Student: Here is the target, the bacterial type III effector HopPmaJ(Pto): MHQEPFLQALRQAPEGQTFQATQAFIDTAFHYRPTRFSNGPLVNEAGKNEGSCKIFAMALLLGLSESECLQCFGDYYRIDVLDNPQAKDHANIRQFIKTGYAGLQFDEPALRLRNSPESR

And here is the starting nanobody: EVQLVESGGGVVQPGGSLRLSCAASGFTSDLYFMYWYRQAAGIERELIASITFFQAARYVDSVKGRFTISRDNSENTMYLQMNSLRAEDTGLYYCAAGSILALRPEDASYWGQGTLVTVSS

In silico complex, binder last:
């Protein structure tokens, strides 16, 4: 249920999606565990590049297209990466453009559902 | 330990329907991915459909529009509704699961025993 408004907004206006709104959704909907993951040749140790870790894990769970996944990075993708194709920043975004989901591998699940605070 | 048990296979005529079930137990994570694979005689297993905990379904082209994958998270059960069955749909159907998306048969962590579907006139 939490994901339906997020998915609707993303699919209706993907270029309006912000990194901050995406991170807020993930943090509200899931409990995050720092996790080692690879992205093509890039290896991200647990606790590194946590924004990418969260977005890629969420995107896999919700069945986002690769284009929708990229839009979840907001201006890091649309400005920093797309307007600066020769730059070396945001390596995980730049790599995902090349290899997509097929290049992603997580060592363990990075996200799980939050328990209700009232039940605890 | 993780266990997957398929049921619902059988013999049907072309154009017919079947509904497969896969009961899952023993997972320690609530966000596992589930899959249907099939294997025709003499052919490698092929992924035909996948579904996430959030009901995000994907299909290969040969079954798209004819098959519907679904899951009931409260019962830990996945289903495959197969309509408009064809002779080439004959095969052994496997339930599979894992905590990461399995793009190849060797990537899925857990497998059921398979349930046979035969489409013949």
């Amino acid at each position: 249920m939490h994901q339906e408004p997020f998915l609707q907004a993303l699919r209706q206006a993907p270029e309006g999606q912000t990194f901050q709104a995406t991170q807020a959704f993930i943090d509200t909907a899931f409990h995050y565990r720092p996790t080692r993951f690879s992205n093509g040749p890039l290896v991200n140790e647990a606790g590194k590049n946590e924004g990418s870790c969260k977005i890629f894990a969420m995107a896999l769970l919700l069945g986002l297209s690769e284009s929708e996944c990229l839009q979840c990075f907001g201006d890091y993708y649309r400005i920093d990466v797309l307007d600066n194709p020769q730059a070396k920043d945001h390596a995980n975004i730049r790599q995902f453009i090349k290899t997509g989901y097929a290049g992603l591998q997580f060592d363990e699940p990075a996200l799980r559902l939050r328990n209700s605070p009232e039940s605890r | 330990e993780v266990q997957l048990v398929e049921s619902g296979g059988g013999v049907v005529q072309p154009g017919g329907s079947l509904r497969l079930s896969c009961a899952a137990s023993g997972f320690t994570s609530d966000l596992y991915f589930m899959y249907w694979y099939r294997q025709a005689a003499g052919i490698e297993r092929e992924l035909i459909a996948s579904i996430t905990f959030f009901q995000a379904a994907r299909y290969v082209d040969s079954v798209k529009g004819r098959f519907t994958i679904s899951r009931d998270n409260s019962e830990n059960t996945m289903y495959l509704q197969m309509n408009s069955l064809r002779a080439e749909d004959t095969g052994l159907y496997y339930c599979a699961a894992g905590s990461i998306l399995a793009l190849r048969p060797e990537d899925a962590s857990y497998w059921g025993q398979g349930t046979l579907v035969t489409v013949s006139s």

Where do they meet?

Tutor: Around the target's helical Leu60, Leu61 and Leu62 and nearby loop residues such as Pro109, Arg112 and Leu113. The nanobody's CDR1 and CDR2 loops gather at target Leu61 and Leu113, while CDR3 reaches target Leu60, Ala102, Phe106 and Pro109. All structures and binding effects here are computed, not measured.

Student: In the nanobody, Phe54 touches target Phe30, Leu61, Leu62 and Leu113, and Leu101 touches target Leu60. What does Phe54→Leu/Leu101→Phe do?

Tutor: It is predicted to be beneficial and becomes the best design so far. Leu54 keeps only target Leu61, but Phe101 adds target Tyr101. Binder Tyr32 also gains target Arg112, while binder Asp30 and Leu31 lose contacts. The new ring in CDR3 may outweigh the thinner packing in CDR2, though neither mutation is isolated.

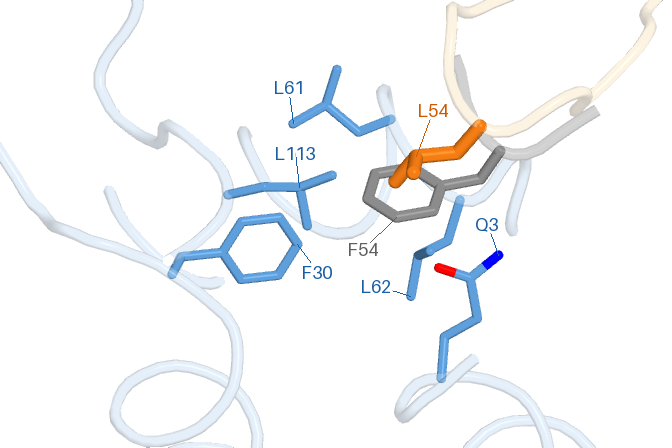
Phe54→Leu near target Phe30, Leu61, Leu62 and Leu113, with the old side chain gray, the new one orange and target residues blue. Throughout, dashed lines are the polar contacts of just the one model drawn; some don't hold up in repeat predictions, and the text doesn't count them.

Student: In that design, Tyr32 rests against target Arg112, Thr52 hydrogen-bonds to the backbone of target Leu61, and Phe101 meets target Leu60 and Tyr101. What about Tyr32→Leu/Thr52→Ser/Phe101→Leu?

Tutor: This mutant is predicted to be strongly deleterious, with no reliable binding pose. Each side chain shrinks, so lost packing is a plausible cause.

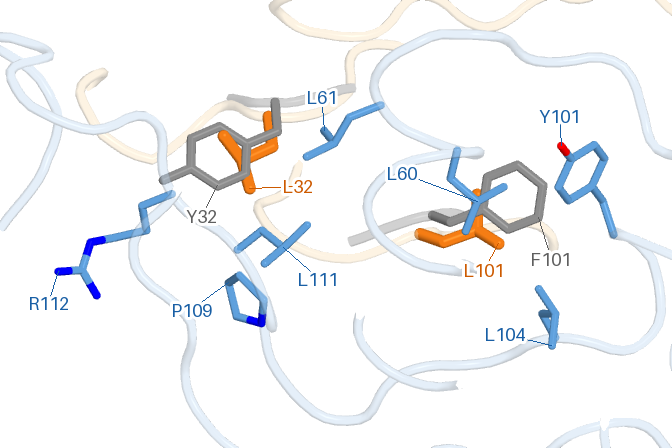
Tyr32→Leu and Phe101→Leu with target Leu60, Tyr101 and Arg112.

Student: And Arg58→Asn/Asp107→His? Arg58 hydrogen-bonds to the backbone of target Ala59 and Leu60, and Asp107 to target Gln105.

Tutor: A strongly deleterious effect is predicted, and the nanobody's placement becomes uncertain. Asparagine probably lacks the reach to those backbone oxygens, and histidine may replace aspartate poorly.

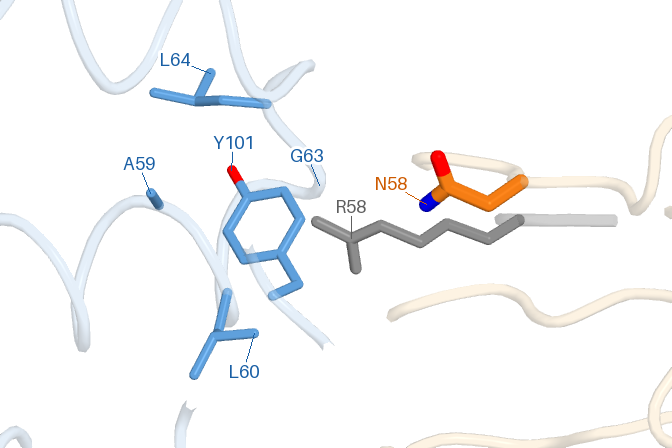
Arg58→Asn beside target Ala59, Leu60 and Gly63.

Student: Ser29 touches target Ser119, Phe53 lies on target Leu61 and Leu113, and Asp107 bonds to target Gln105. How does Ser29→Arg/Phe53→Leu/Asp107→Leu fare?

Tutor: It is predicted to be severely deleterious. No dependable complex emerges to show why, although a leucine side chain cannot keep aspartate's hydrogen bond.

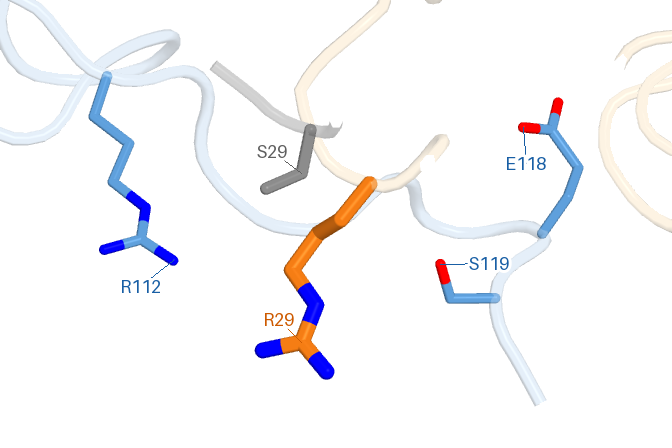
Ser29→Arg near target Arg112, Glu118 and Ser119.

Student: What about larger rings, Ser29→Tyr/Phe101→Trp, where serine meets target Ser119 and phenylalanine meets target Leu60 and Tyr101?

Tutor: The pair is predicted to be strongly deleterious. Tyr29 finds no lasting partner, and Trp101 keeps target Leu60 but loses Tyr101. Binder Tyr32, Phe33 and Ser99 also lose contacts, suggesting that the added bulk shifts the interface.

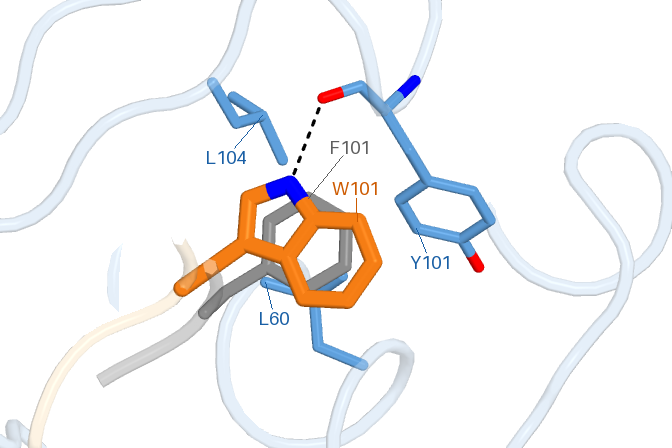
Phe101→Trp among target Leu60, Tyr101 and Leu104.

Student: Asp30 has no consistent contact, while Tyr32 touches target Arg112. What happens with Asp30→Tyr/Tyr32→Phe?

Tutor: The prediction is a large deleterious effect, with no trustworthy pose. The old contacts do not explain it, though CDR1 gives up a negative charge and a hydroxyl while gaining bulk.

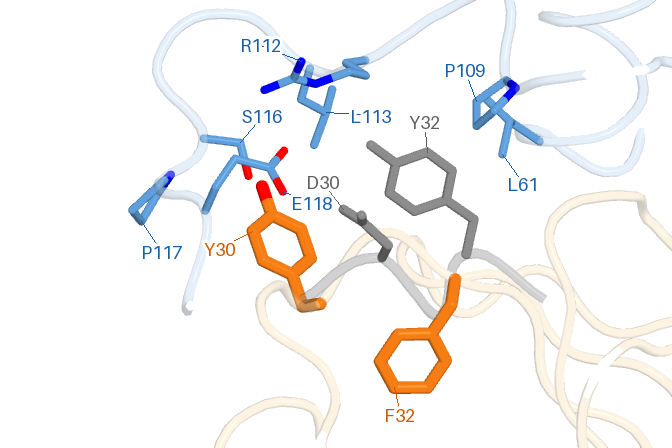
Asp30→Tyr/Tyr32→Phe laid onto the earlier pose, near target Pro109, Arg112 and Leu113.

Student: Ser29→Thr/Phe53→Asp/Phe101→Arg changes the serine by target Ser119 and the rings on target Leu61 and Leu60. What follows?

Tutor: It is predicted to be highly deleterious, leaving the binding geometry unresolved. Charged groups are costly to strip of water, and these leucines probably offer nothing in return.

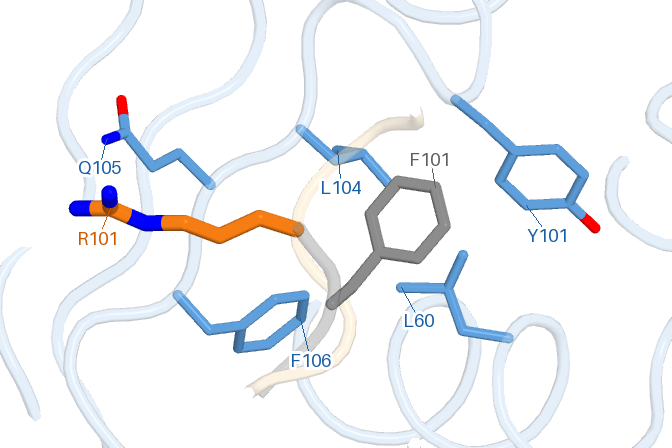
Phe101→Arg overlaid on the earlier pose, with target Leu60, Tyr101 and Phe106.

Student: How about Tyr32→Gln/Thr52→Asp, at the contacts with target Arg112 and the Leu61 backbone?

Tutor: That is predicted to be strongly deleterious, and the nanobody cannot be placed reliably. Glutamine lacks the aromatic face, and aspartate may bury a charge against target Leu61.

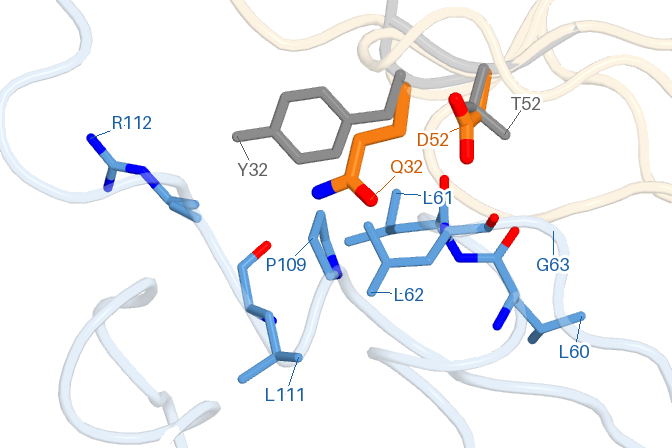
Tyr32→Gln/Thr52→Asp on the earlier pose, beside target Leu61 and Arg112.

Student: And Ser29→Asn/Thr52→Ile/Phe101→Ser? The old residues touch target Ser119, Leu61, and Leu60 with Tyr101, respectively.

Tutor: Together they are predicted to be severely deleterious, with no convincing complex. Isoleucine has no hydroxyl for hydrogen bonding, and serine covers far less surface than phenylalanine. Either loss could matter.

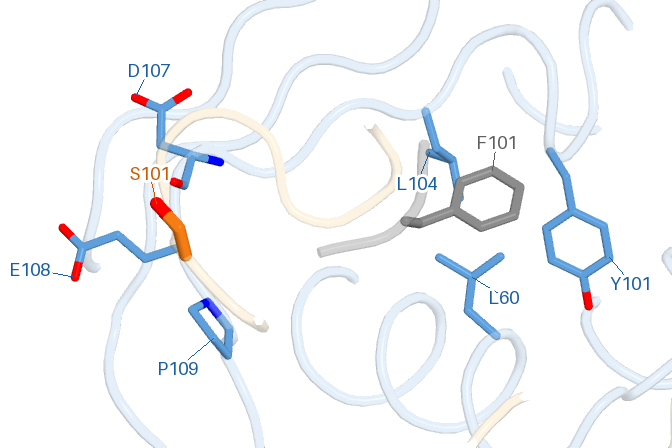
Phe101→Ser placed on the earlier pose, near target Leu60 and Tyr101.

Student: Tyr32 leans on target Arg112, and Arg104 in CDR3 hydrogen-bonds to target Gln105. What does Tyr32→Phe/Arg104→Lys do?

Tutor: It is predicted to be about neutral and is not carried forward. Phe32 touches target Arg112 and Pro109, while Lys104 has no stable contact. The hydroxyl and the arginine's bond seem dispensable here, unless gains and losses cancel. That points suspicion at Asp30→Tyr in the earlier pair.

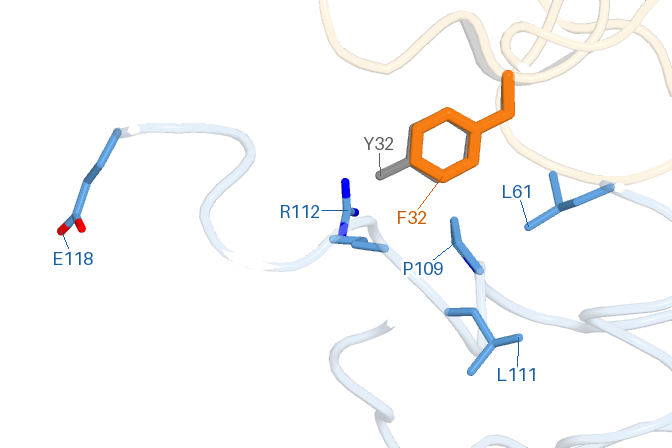
Tyr32→Phe with target Pro109 and Arg112.

Student: Asp30 has no regular partner, Phe33 covers target Leu60 and Leu61, and Arg58 bonds to the adjacent target backbone. What of Asp30→Pro/Phe33→Ile/Arg58→Leu?

Tutor: A strongly deleterious result is predicted, without a settled pose. Leucine cannot make arginine's hydrogen bonds, isoleucine may cover the target leucines poorly, and proline could distort CDR1.

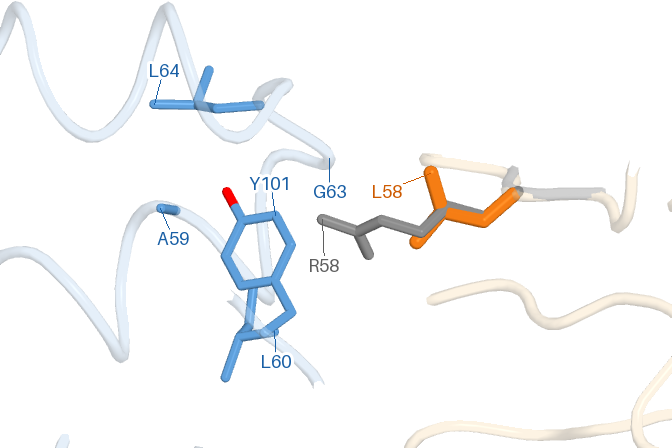
Arg58→Leu superimposed on the earlier pose, by target Ala59, Leu60 and Gly63.

Student: Phe33 and Phe101 both touch target Leu60. How does Phe33→Tyr/Phe101→Leu compare?

Tutor: It is predicted to be highly deleterious, and no clear pose remains. Leu101 does reach the target in the starting design, so the hydroxyl at 33 may share the blame by crowding a nonpolar patch.

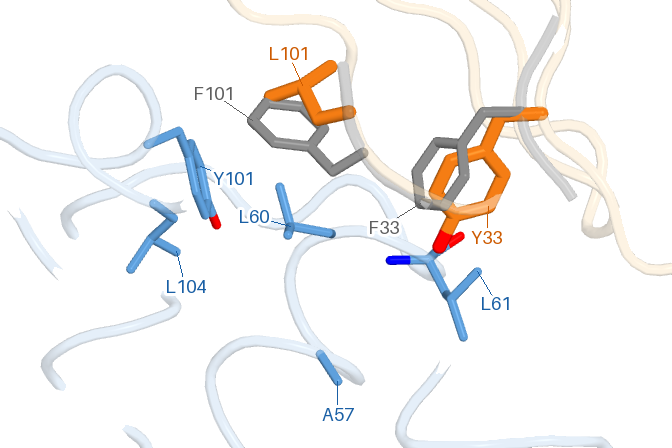
Phe33→Tyr/Phe101→Leu on the earlier pose, around target Leu60, Leu61 and Tyr101.

Student: What about Phe27→Pro/Tyr32→Phe/Leu103→Val, whose old side chains meet target Arg120, Arg112 and Ala102, respectively?

Tutor: This mutant is predicted to be strongly deleterious, with uncertain placement. Since Phe32 is tolerated alongside Lys104, the likelier causes are proline reshaping CDR1 or valine falling short of target Ala102.

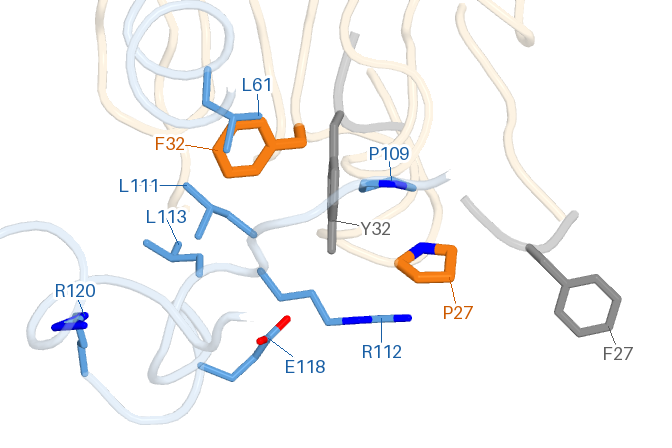
Tyr32→Phe and Phe27→Pro near target Arg112 and Arg120.

Student: Thr52 bonds to target Leu61, and Ser99 sits against target Pro109. And Thr52→Phe/Ser99→Gly?

Tutor: The effect is predicted to be severely deleterious, and the complex is poorly defined. Phenylalanine removes the hydroxyl and may not fit, while glycine may loosen CDR3.

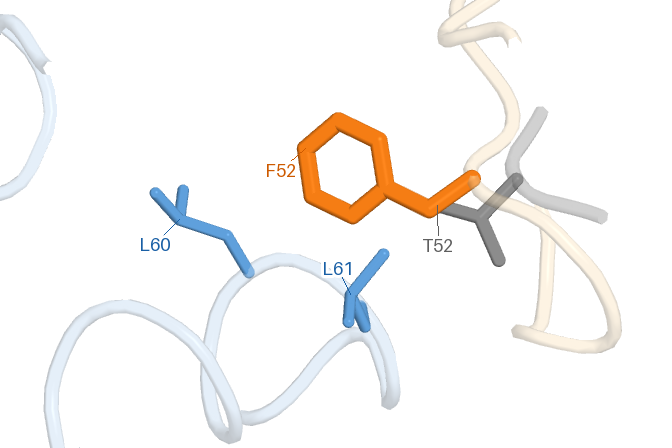
Thr52→Phe laid onto the earlier pose, beside target Leu60 and Leu61.

Student: Ser29 touches target Ser119, Phe53 touches target Leu61 and Leu113, and Leu54 only target Leu61. What does Ser29→Asp/Phe53→Thr/Leu54→Phe give?

Tutor: It is predicted to be beneficial, making it the best design so far. Asp29 just grazes target Pro117 and Thr53 makes no persistent contact, but Phe54 spans target Gln3, Phe30, Leu61, Leu62 and Leu113. Binder Tyr32 also gains target Leu61 and Leu113. A ring probably fills this hydrophobic patch better from 54 than from 53, though the mutations are not separated.

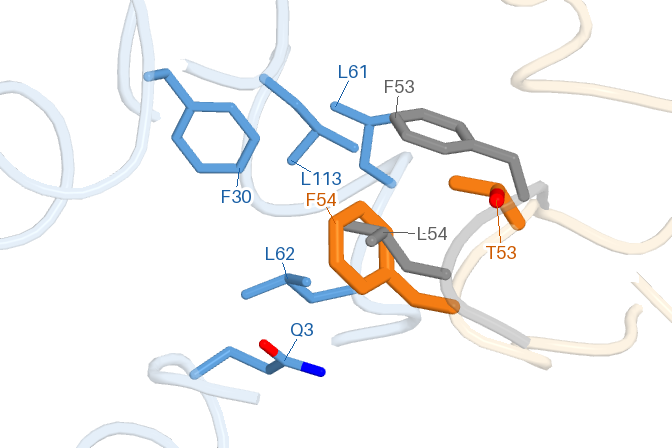
Leu54→Phe and Phe53→Thr with target Gln3, Phe30, Leu61, Leu62 and Leu113.

Student: From there, what about Phe54→Thr/Ala56→Gln/Leu103→Met? Phe54 fills that patch, Ala56 brushes target Leu61, Leu62 and Gly63, and Leu103 meets target Ala102.

Tutor: The combination is predicted to be strongly deleterious, with no credible pose. Threonine probably leaves the patch uncovered, and glutamine may crowd the end of the target helix. Methionine's part is unclear.

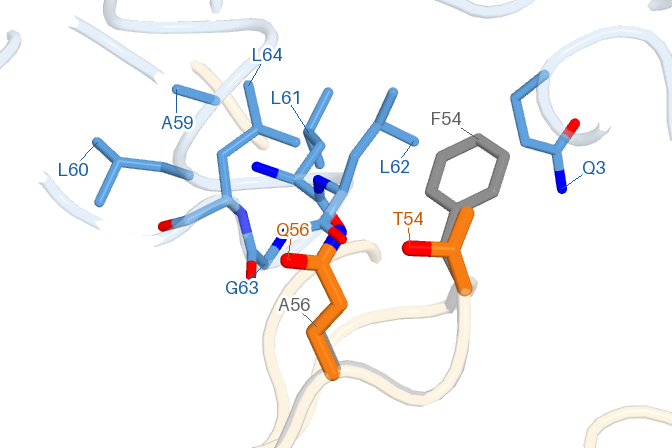
Phe54→Thr and Ala56→Gln on the earlier pose, near target Leu61, Leu62 and Gly63.

Student: Asp29 skims target Pro117, and neither Asp30 nor Ala108 holds a contact. What happens with Asp29→Ser/Asp30→Glu/Ala108→Ile?

Tutor: A beneficial effect is predicted, and these mutations are kept. Glu30 lies against target Arg112 and forms a salt bridge with it, while Ser29 and Ile108 have no lasting contacts. Glutamate's extra methylene plausibly supplies the reach, though the other mutations could contribute indirectly.

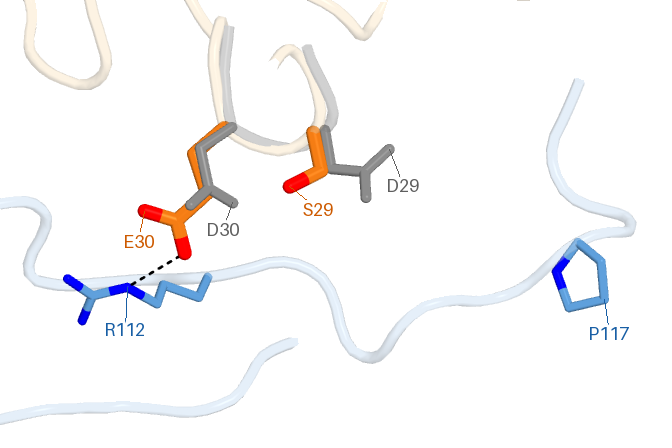
Asp30→Glu and Asp29→Ser with target Arg112 and Pro117.

Student: Which design is best overall?

Tutor: That last mutant: EVQLVESGGGVVQPGGSLRLSCAASGFTSELYFMYWYRQAAGIERELIASITTFQAARYVDSVKGRFTISRDNSENTMYLQMNSLRAEDTGLYYCAAGSIFALRPEDISYWGQGTLVTVSS

It differs from the start by Asp30→Glu/Phe53→Thr/Leu101→Phe/Ala108→Ile. Together these are predicted to be strongly beneficial, and the interface is modelled with confidence.

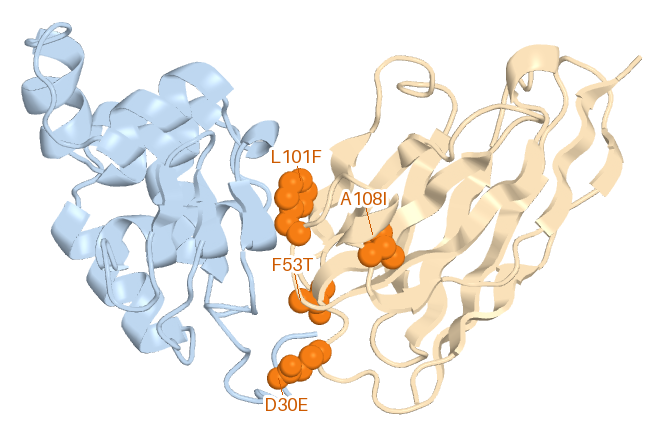
The whole final complex, with the target pale blue, the binder pale orange and side chains that differ from the start as orange spheres.

Student: So what does this target want from a binder?

Tutor: The predictions favor aromatic cover for its leucines: binder Phe33 over target Leu60 and Leu61, Phe54 across target Phe30, Leu61, Leu62 and Leu113, and Phe101 against target Leu60 and Tyr101. A ring at binder position 32 suits target Arg112, while binder Ile100 and Leu103 extend the nonpolar contact to target Phe106 and Ala102.

Around that core, they favor polar groups with suitable reach: binder Thr52 and Arg58 bonding to the target backbone, and Glu30 pairing with target Arg112. Because the mutations come in groups, the warnings are inferences. The predictions argue against putting charges on the leucine patch, removing those backbone bonds, adding prolines to CDR1, or replacing the core phenylalanines with small polar residues or, at 101, with tryptophan.